The target is an HTH GntR-type domain-containing protein from Nocardiopsis ansamitocini, and the binder is a 126-residue nanobody.

Target sequence, possibly one domain of the protein: MVSGAPIAVSSPGGTDALTGRLKGWSAGPGALYRKLAAALARLVEEGSLAKGERLPSERVLATALGISRTTVVAAYNELRAAGVLDGRKGSGARVDRHR

Starting nanobody: QVQLVESGGGLVQAGDSLRLSCAASGRTTNRGAMGWFRQALGKEREFVAVIYWFSGSTYYTDSVKGRFTISRDNAKNTVYLQMNSLKPEDTAVYYCARSSSLSIAELRRGEGYDYWGQGTQVTVSS

Predicted starting complex, target first:
Amino acid sequence: MVSGAPIAVSSPGGTDALTGRLKGWSAGPGALYRKLAAALARLVEEGSLAKGERLPSERVLATALGISRTTVVAAYNELRAAGVLDGRKGSGARVDRHR
Amino acid sequence: QVQLVESGGGLVQAGDSLRLSCAASGRTTNRGAMGWFRQALGKEREFVAVIYWFSGSTYYTDSVKGRFTISRDNAKNTVYLQMNSLKPEDTAVYYCARSSSLSIAELRRGEGYDYWGQGTQVTVSS
Repeated sequence: MVSGAPIAVSSPGGTDALTGRLKGWSAGPGALYRKLAAALARLVEEGSLAKGERLPSERVLATALGISRTTVVAAYNELRAAGVLDGRKGSGARVDRHR
Repeated sequence: QVQLVESGGGLVQAGDSLRLSCAASGRTTNRGAMGWFRQALGKEREFVAVIYWFSGSTYYTDSVKGRFTISRDNAKNTVYLQMNSLKPEDTAVYYCARSSSLSIAELRRGEGYDYWGQGTQVTVSS
């Protein structure tokens, strides 16, 4: 059994696989967008979201998690500022390929 | 450009505690990770612990879980390794290291570190 195996986010069912791996992300105190960003960062750190992997659009993920689009936008922006997602123009919601 | 200076090593008895510090020059980013490696005489350098700045996630080698705690002080640009219940097997030179890598697998292997300190000796007598 390979711990931390990549999630094929862009494949059919990929968004569902991602939300399954995020189970429990909202637990505990603090702003939803910070908790989501930290949970996504941990998936990247552990290899579940591979370098260069494209995450769902903010709208798609918000629907899948049952939260506001604004929360997902804020989380993705935090990840870009932290270098977890690629911050370059035109990169979309993509895990940084160079780290 | 970034320099890492370790301190806090020394000679102690088994069961004692020590706290290592690693001060980084320049407060340039809250990105990536900082961690500790150790190298015992005649052995290869091995991963001890790492903390990711953004997520706050900490990762440890199995032999130190429950005894060592990595932490940081953002205001001082410093990372600490609190080492409790020290054993003779913990005797080594401890190195601080800094990385921009997003991959814990790389960091556990000692890969992707951009800066290394000079090391501080920890000796635990039985």

The target's site spans two helical stretches, A37 to E46 and E78 to A82, plus loop residues K51, G83, V84 and R99. Every structure and binding verdict here comes from computation rather than experiment. Numbering is sequential along each chain, not by an antibody scheme, and residues are the binder's unless assigned to the target. Each candidate is made from and compared with the working design, the best so far.

Problem: Assess whether L102I+I104Q, both in CDR3, is likely to gain or lose affinity.

Solution: It is likely to lose affinity. I102 keeps leucine's packing against target V44 and V84 but not target R99. Q104 retains the backbone hydrogen bond to target E45 but no longer packs against it. Poorer packing may explain the loss.

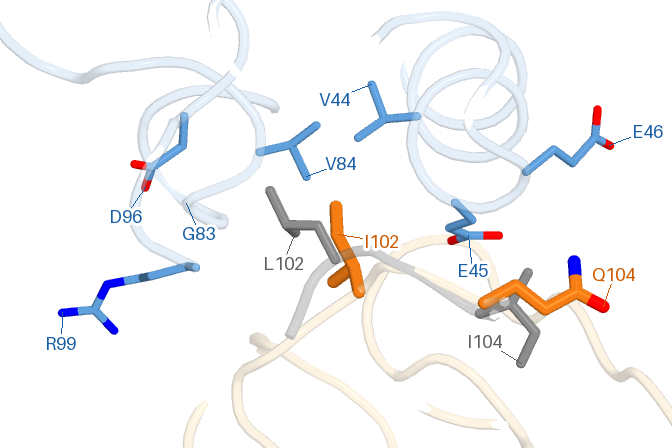
L102I+I104Q near target V44, E45, V84 and R99, with old side chains gray, new ones orange and target residues blue. Each close-up shows one of several predicted models, with close polar atoms joined by dashes; the text counts only contacts that most of the models share.

Problem: Will R31S+S101T let the binder engage the target more strongly?

Solution: No, weaker binding is predicted. In CDR1, S31 still rests on target A82 but trades arginine's hydrogen bond to the target's A81 backbone for one to target R99, perhaps a poor exchange. Position 101 stays peripheral.

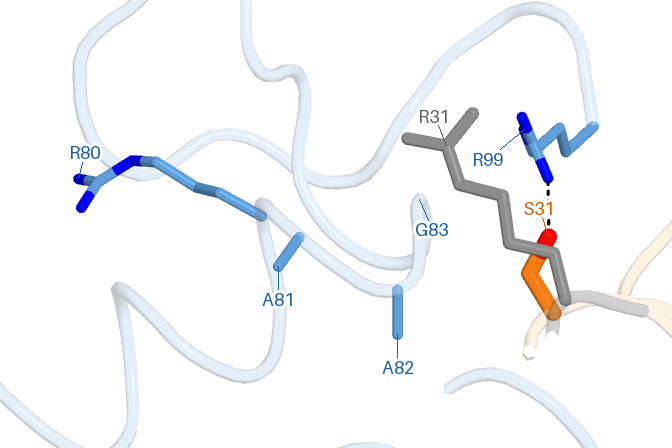
R31S beside target A81, A82 and R99.

Problem: Is Y59M+L102F tolerated without loss of affinity?

Solution: No, a large loss is predicted, with no reliable model of the complex. Methionine lacks the hydroxyl through which Y59, in CDR2, bonds to target E45, and phenylalanine may crowd target V44 and V84.

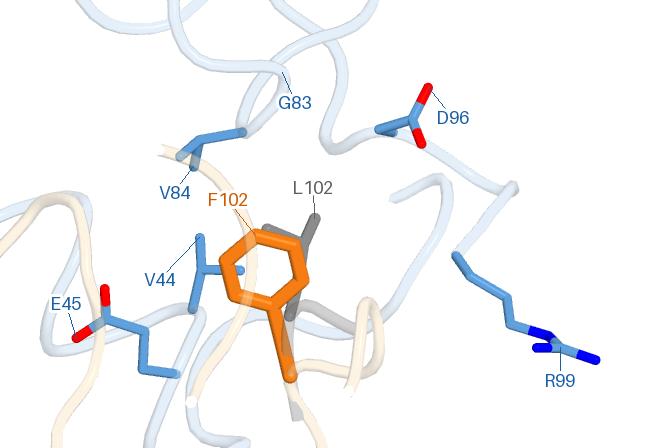
L102F with target V44, V84 and R99.

Problem: Assess whether R31G+Y52R is likely to gain or lose affinity.

Solution: It is likely to lose a great deal, and its placement is uncertain. Glycine removes the side chain reaching target A81 and A82, while arginine replaces a CDR2 ring lying against target E45. Offering that glutamate an opposite charge does not rescue the pair.

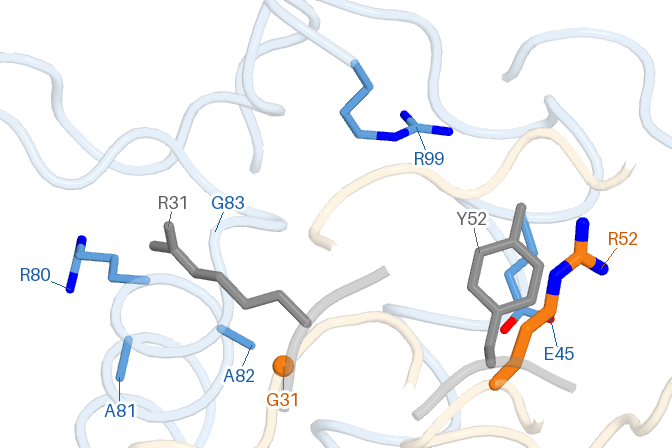
R31G+Y52R with target E45, A81 and A82.

Problem: Will R31I+F54V strengthen binding?

Solution: No, binding is expected to be far weaker. I31 only grazes target A82. V54 keeps target A37 and A41 but loses phenylalanine's reach to target E78, L79 and A82. Although S55 gains packing against target R42, both Y59 and I104 lose their hydrogen bonds to target E45, suggesting a wider shift.

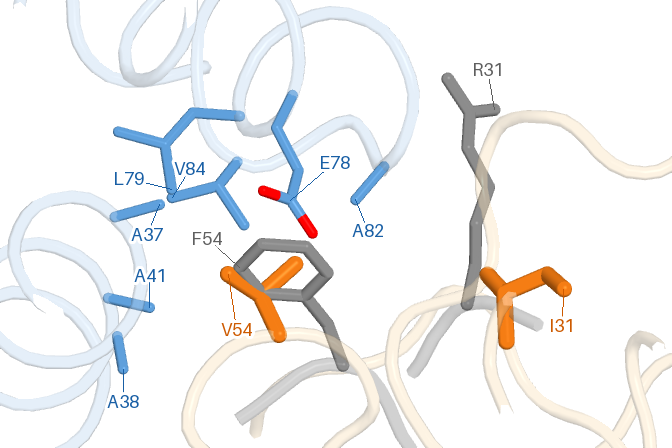
F54V+R31I with target A37, A41, L79 and A82.

Problem: Is Y52N+S100E tolerated without loss of affinity?

Solution: No, predicted affinity falls sharply, and no dependable bound arrangement emerges. Asparagine removes the ring against target E45, a plausible cost. S100, in CDR3, only brushes target R99, and the effect of glutamate there cannot be separated.

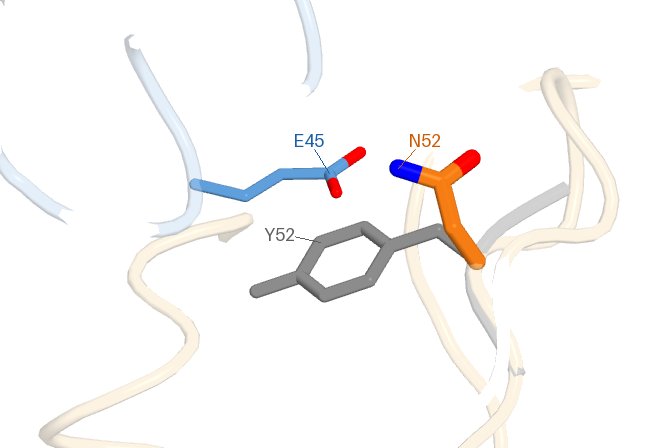
Y52N near target E45, laid onto the earlier design's pose.

Problem: Assess whether Y52F+F54L is likely to gain or lose affinity.

Solution: It is likely to gain affinity, and becomes the working design. F52 still lies against target E45, so the hydroxyl appears dispensable. L54 keeps target E78, L79 and A82 while releasing target A37 and A41, and S55 now meets target A38. Target E45 loses its Y59 hydrogen bond and I104 packing, so contacts alone do not explain the gain.

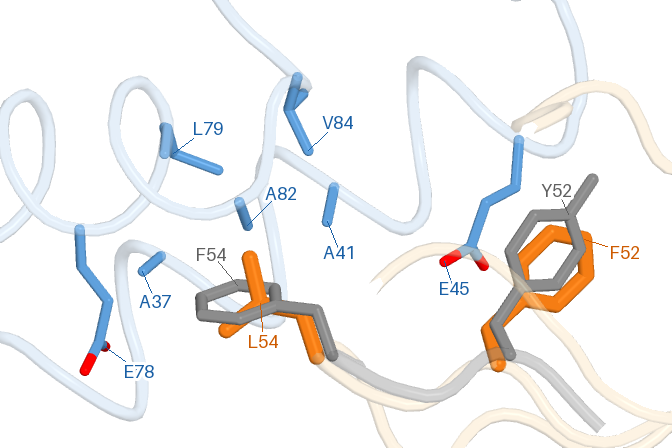
F54L+Y52F with target E45, E78, L79 and A82.

Problem: Will F52T+S100G let the binder engage more strongly?

Solution: No, the prediction is far weaker binding. Yet T52 both touches and hydrogen-bonds to target E45, G100 still skims target R99, and S55 gains target R42. The contacts leave this unexplained, though lost ring bulk or glycine's flexibility might matter.

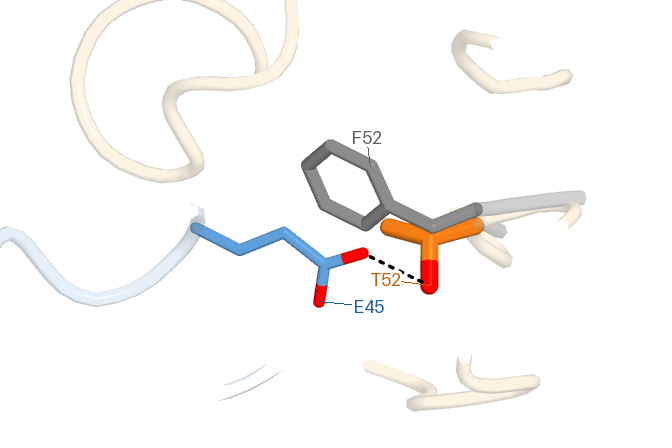
F52T beside target E45.

Problem: Is R31M+S55L tolerated without loss of affinity?

Solution: No, a steep loss is expected, and the binder cannot be placed reliably. Methionine replaces the arginine resting on target A82. Leucine cannot reproduce serine's hydrogen bond to target E45 and may be too large beside target A38.

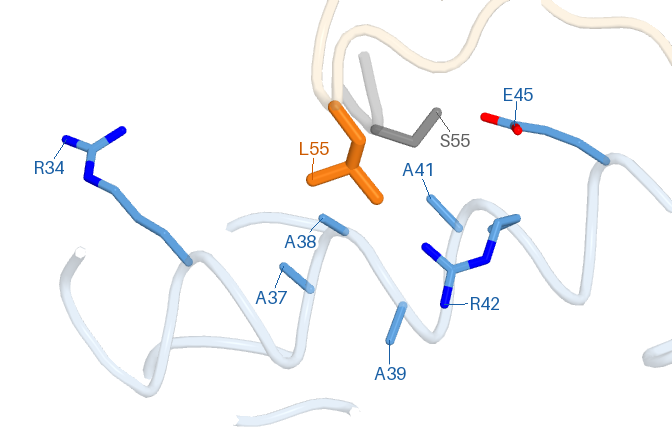
S55L near target A38, R42 and E45, laid onto the earlier design's pose.

Problem: Assess whether L54R+L102I is likely to gain or lose affinity.

Solution: A large loss is likely, with no trustworthy structure to inspect. Arginine brings charge to a largely nonpolar patch around target L79 and A82, while isoleucine reshapes the side chain facing target V44 and V84. Either could contribute.

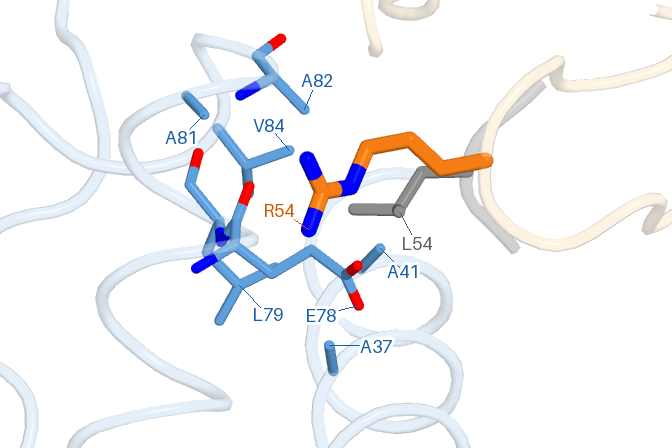
L54R near target E78, L79 and A82, laid onto the earlier design's pose.

Problem: Will L54Y+L102H strengthen binding?

Solution: No, predicted binding is about the same, and the working design stays. Y54 keeps leucine's contacts, adds target A37 and hydrogen-bonds to target E78. H102 leaves target V44, lies against target G83, V84 and R99, and bonds to the target's A82 backbone. S55 loses target A38. Gains and losses may cancel.

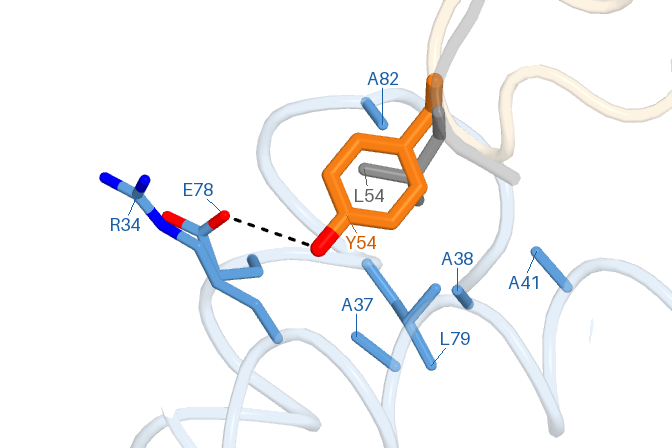
L54Y with target A37, E78, L79 and A82.

Problem: Is F52E+S55N tolerated without loss of affinity?

Solution: No, computed affinity drops greatly, and the complex is unresolved. Glutamate replaces the ring beside target E45 and may be repelled there. Asparagine may be too long to copy serine's hydrogen bond to that same residue.

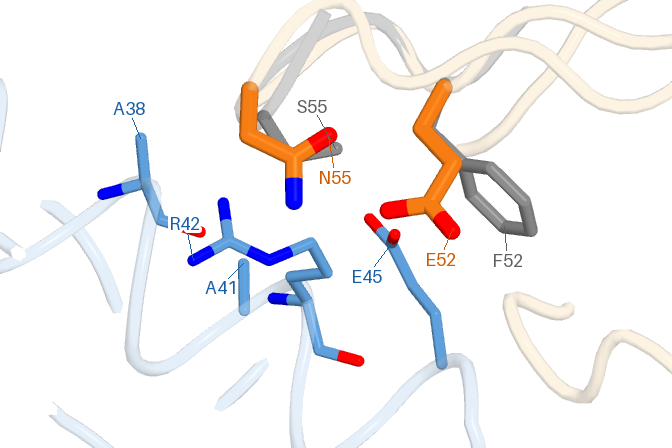
S55N+F52E near target A38 and E45, laid onto the earlier design's pose.

Problem: Assess whether R31G+F52R is likely to gain or lose affinity.

Solution: It is likely to lose heavily, with no convincing binding geometry. These replacements remove side chains resting on target A82 and E45. Glycine and arginine fare just as poorly here in the starting nanobody, but their individual effects remain unknown.

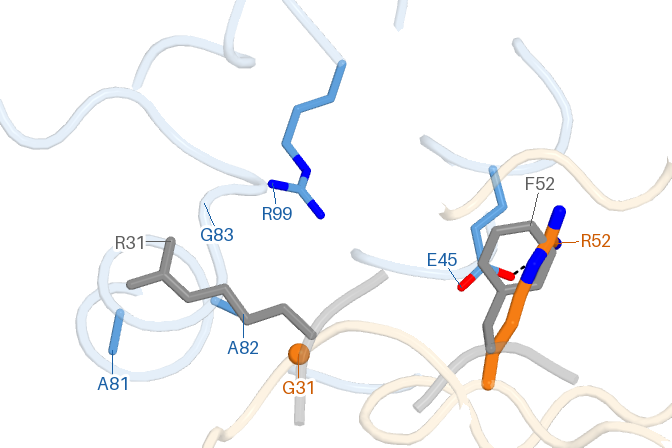
R31G+F52R with target E45, A81 and A82.

Problem: Will S57R+Y59Q let the binder engage more strongly?

Solution: No, much weaker binding is predicted, and the new contacts are uncertain. S57, in CDR2, hydrogen-bonds to target E45, whereas Y59 now only skirts target R42, E45 and E46. Arginine may fit poorly in serine's space or repel target R42.

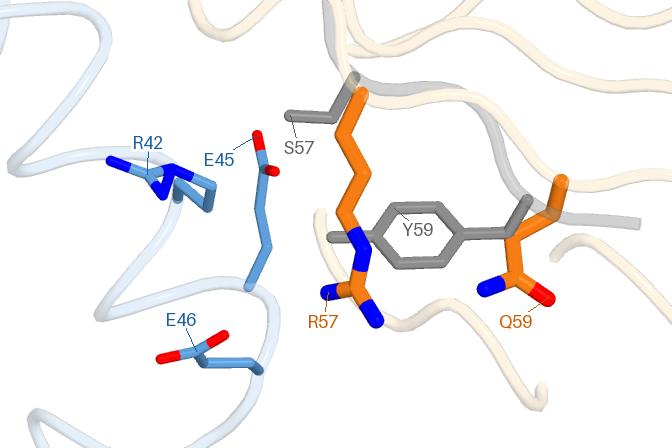
S57R+Y59Q with target R42, E45 and E46.

Problem: Is L54R+S55A tolerated without loss of affinity?

Solution: No, a severe loss is expected, without a reliable structure. Alanine lacks the hydroxyl that bonds to target E45. Both candidates carrying L54R fare badly, suggesting that arginine is a poor match for target L79 and A82, though neither isolates it.

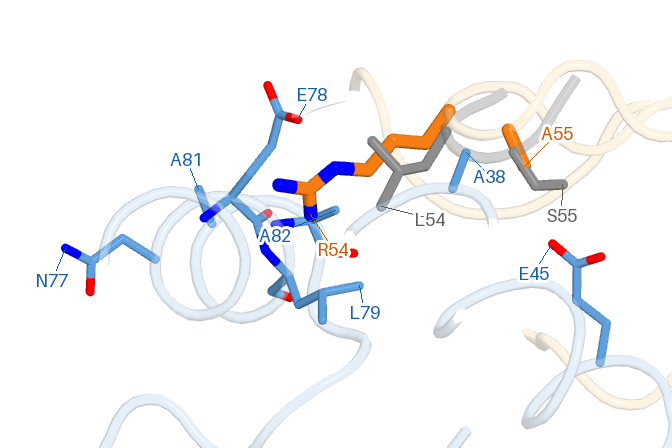
L54R+S55A near target E45, L79 and A82, laid onto the earlier design's pose.

Problem: Assess whether F52W+S100F is likely to gain or lose affinity.

Solution: It is likely to lose affinity. W52 keeps target E45 and adds target M1, while F100 presses against target R99, which serine hardly reaches. The contacts do not account for the decline.

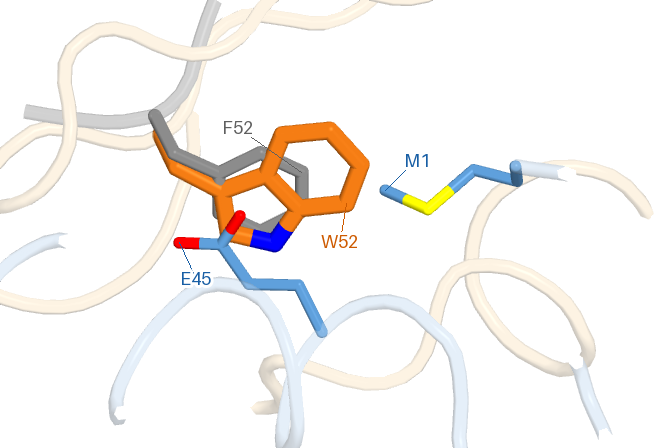
F52W with target M1 and E45.

Problem: Will L54I+S100D strengthen binding?

Solution: No, modelled binding is about as strong, and neither replacement is kept. I54 retains target A82 and exchanges target E78 and L79 for target A41, while S55 gains target R42. D100 remains marginal to target R99 despite their opposite charges. Position 54 seems to accept several hydrophobic shapes.

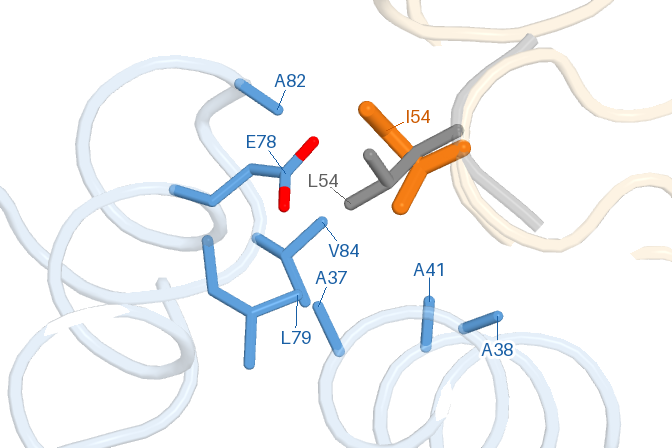
L54I with target A41, E78, L79 and A82.

Problem: Is N30R+S101R tolerated without loss of affinity?

Solution: Yes, predicted affinity even improves, making this the working design. In CDR1, R30 grazes target A82, where asparagine has no steady contact. R101 turns a glancing contact with target R99 into packing, while L54 loses target E78. Arginines can stack despite like charges, which may help, but neither replacement earns the credit alone.

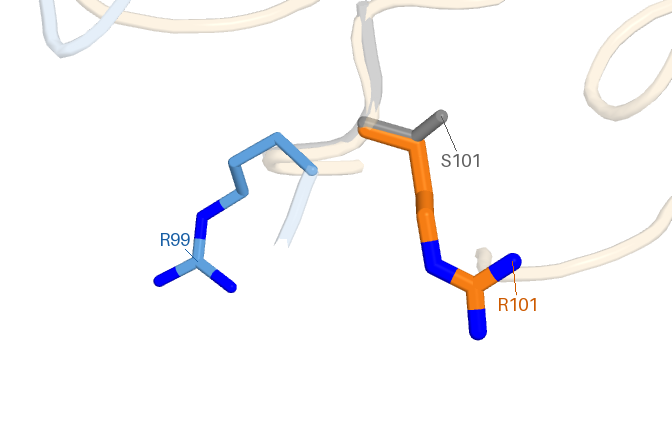
S101R beside target R99.

Problem: Assess whether S100D+L102P is likely to gain or lose affinity.

Solution: A large loss is likely. L102 sits against target V44, V84 and R99 and shares a backbone hydrogen bond with the last. Proline, which restricts the backbone and lacks an amide hydrogen, keeps only target V44. L54 also loses target A82. D100 stays peripheral and is tolerated alongside L54I, so proline is the likelier cause.

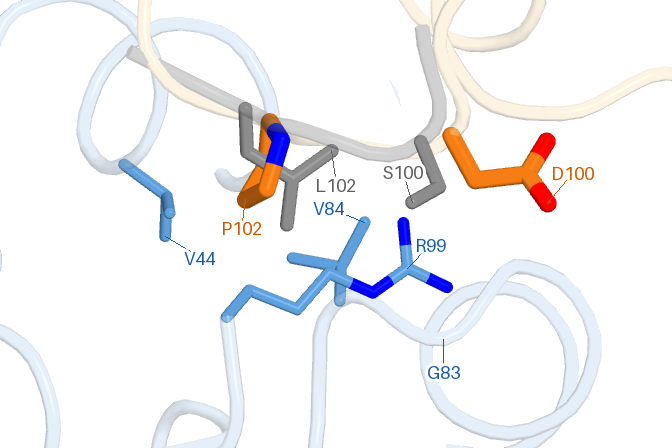
L102P+S100D with target V44, V84 and R99.

The best design overall carries N30R+Y52F+F54L+S101R. It is predicted to bind far better than the starting nanobody, through a confidently modelled interface.

Final sequence: QVQLVESGGGLVQAGDSLRLSCAASGRTTRRGAMGWFRQALGKEREFVAVIFWLSGSTYYTDSVKGRFTISRDNAKNTVYLQMNSLKPEDTAVYYCARSSRLSIAELRRGEGYDYWGQGTQVTVSS

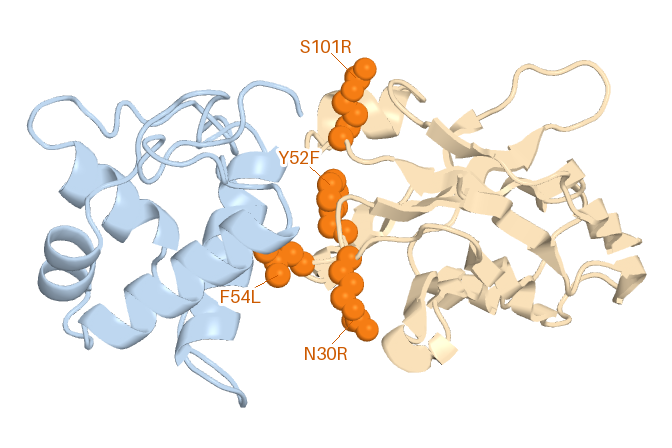
The whole final complex, with the target pale blue, the binder pale orange and side chains that differ from the start as orange spheres.

The predictions favor a binder that surrounds target E45 with phenylalanine at 52, small hydrogen-bonding serines at 55 and 57, and a backbone hydrogen bond from I104. They also favor leucine at 54 against target A41, L79 and A82, and at 102 against target V44, V84 and R99. Isoleucine or tyrosine at 54 and histidine at 102 hold level in the pairings tried. Around this core, R31 bonds to the target's A81 backbone, E106 forms a salt bridge with target K51, and arginines at 30 and 101 are favored together.

Because all replacements come in pairs, individual preferences are inferences. The predictions argue against small, charged or oversized residues at 52, arginine or valine at 54, proline at 102, and replacing R31, S55 or S57. Extra contacts or a nearby opposite charge do not by themselves raise predicted affinity.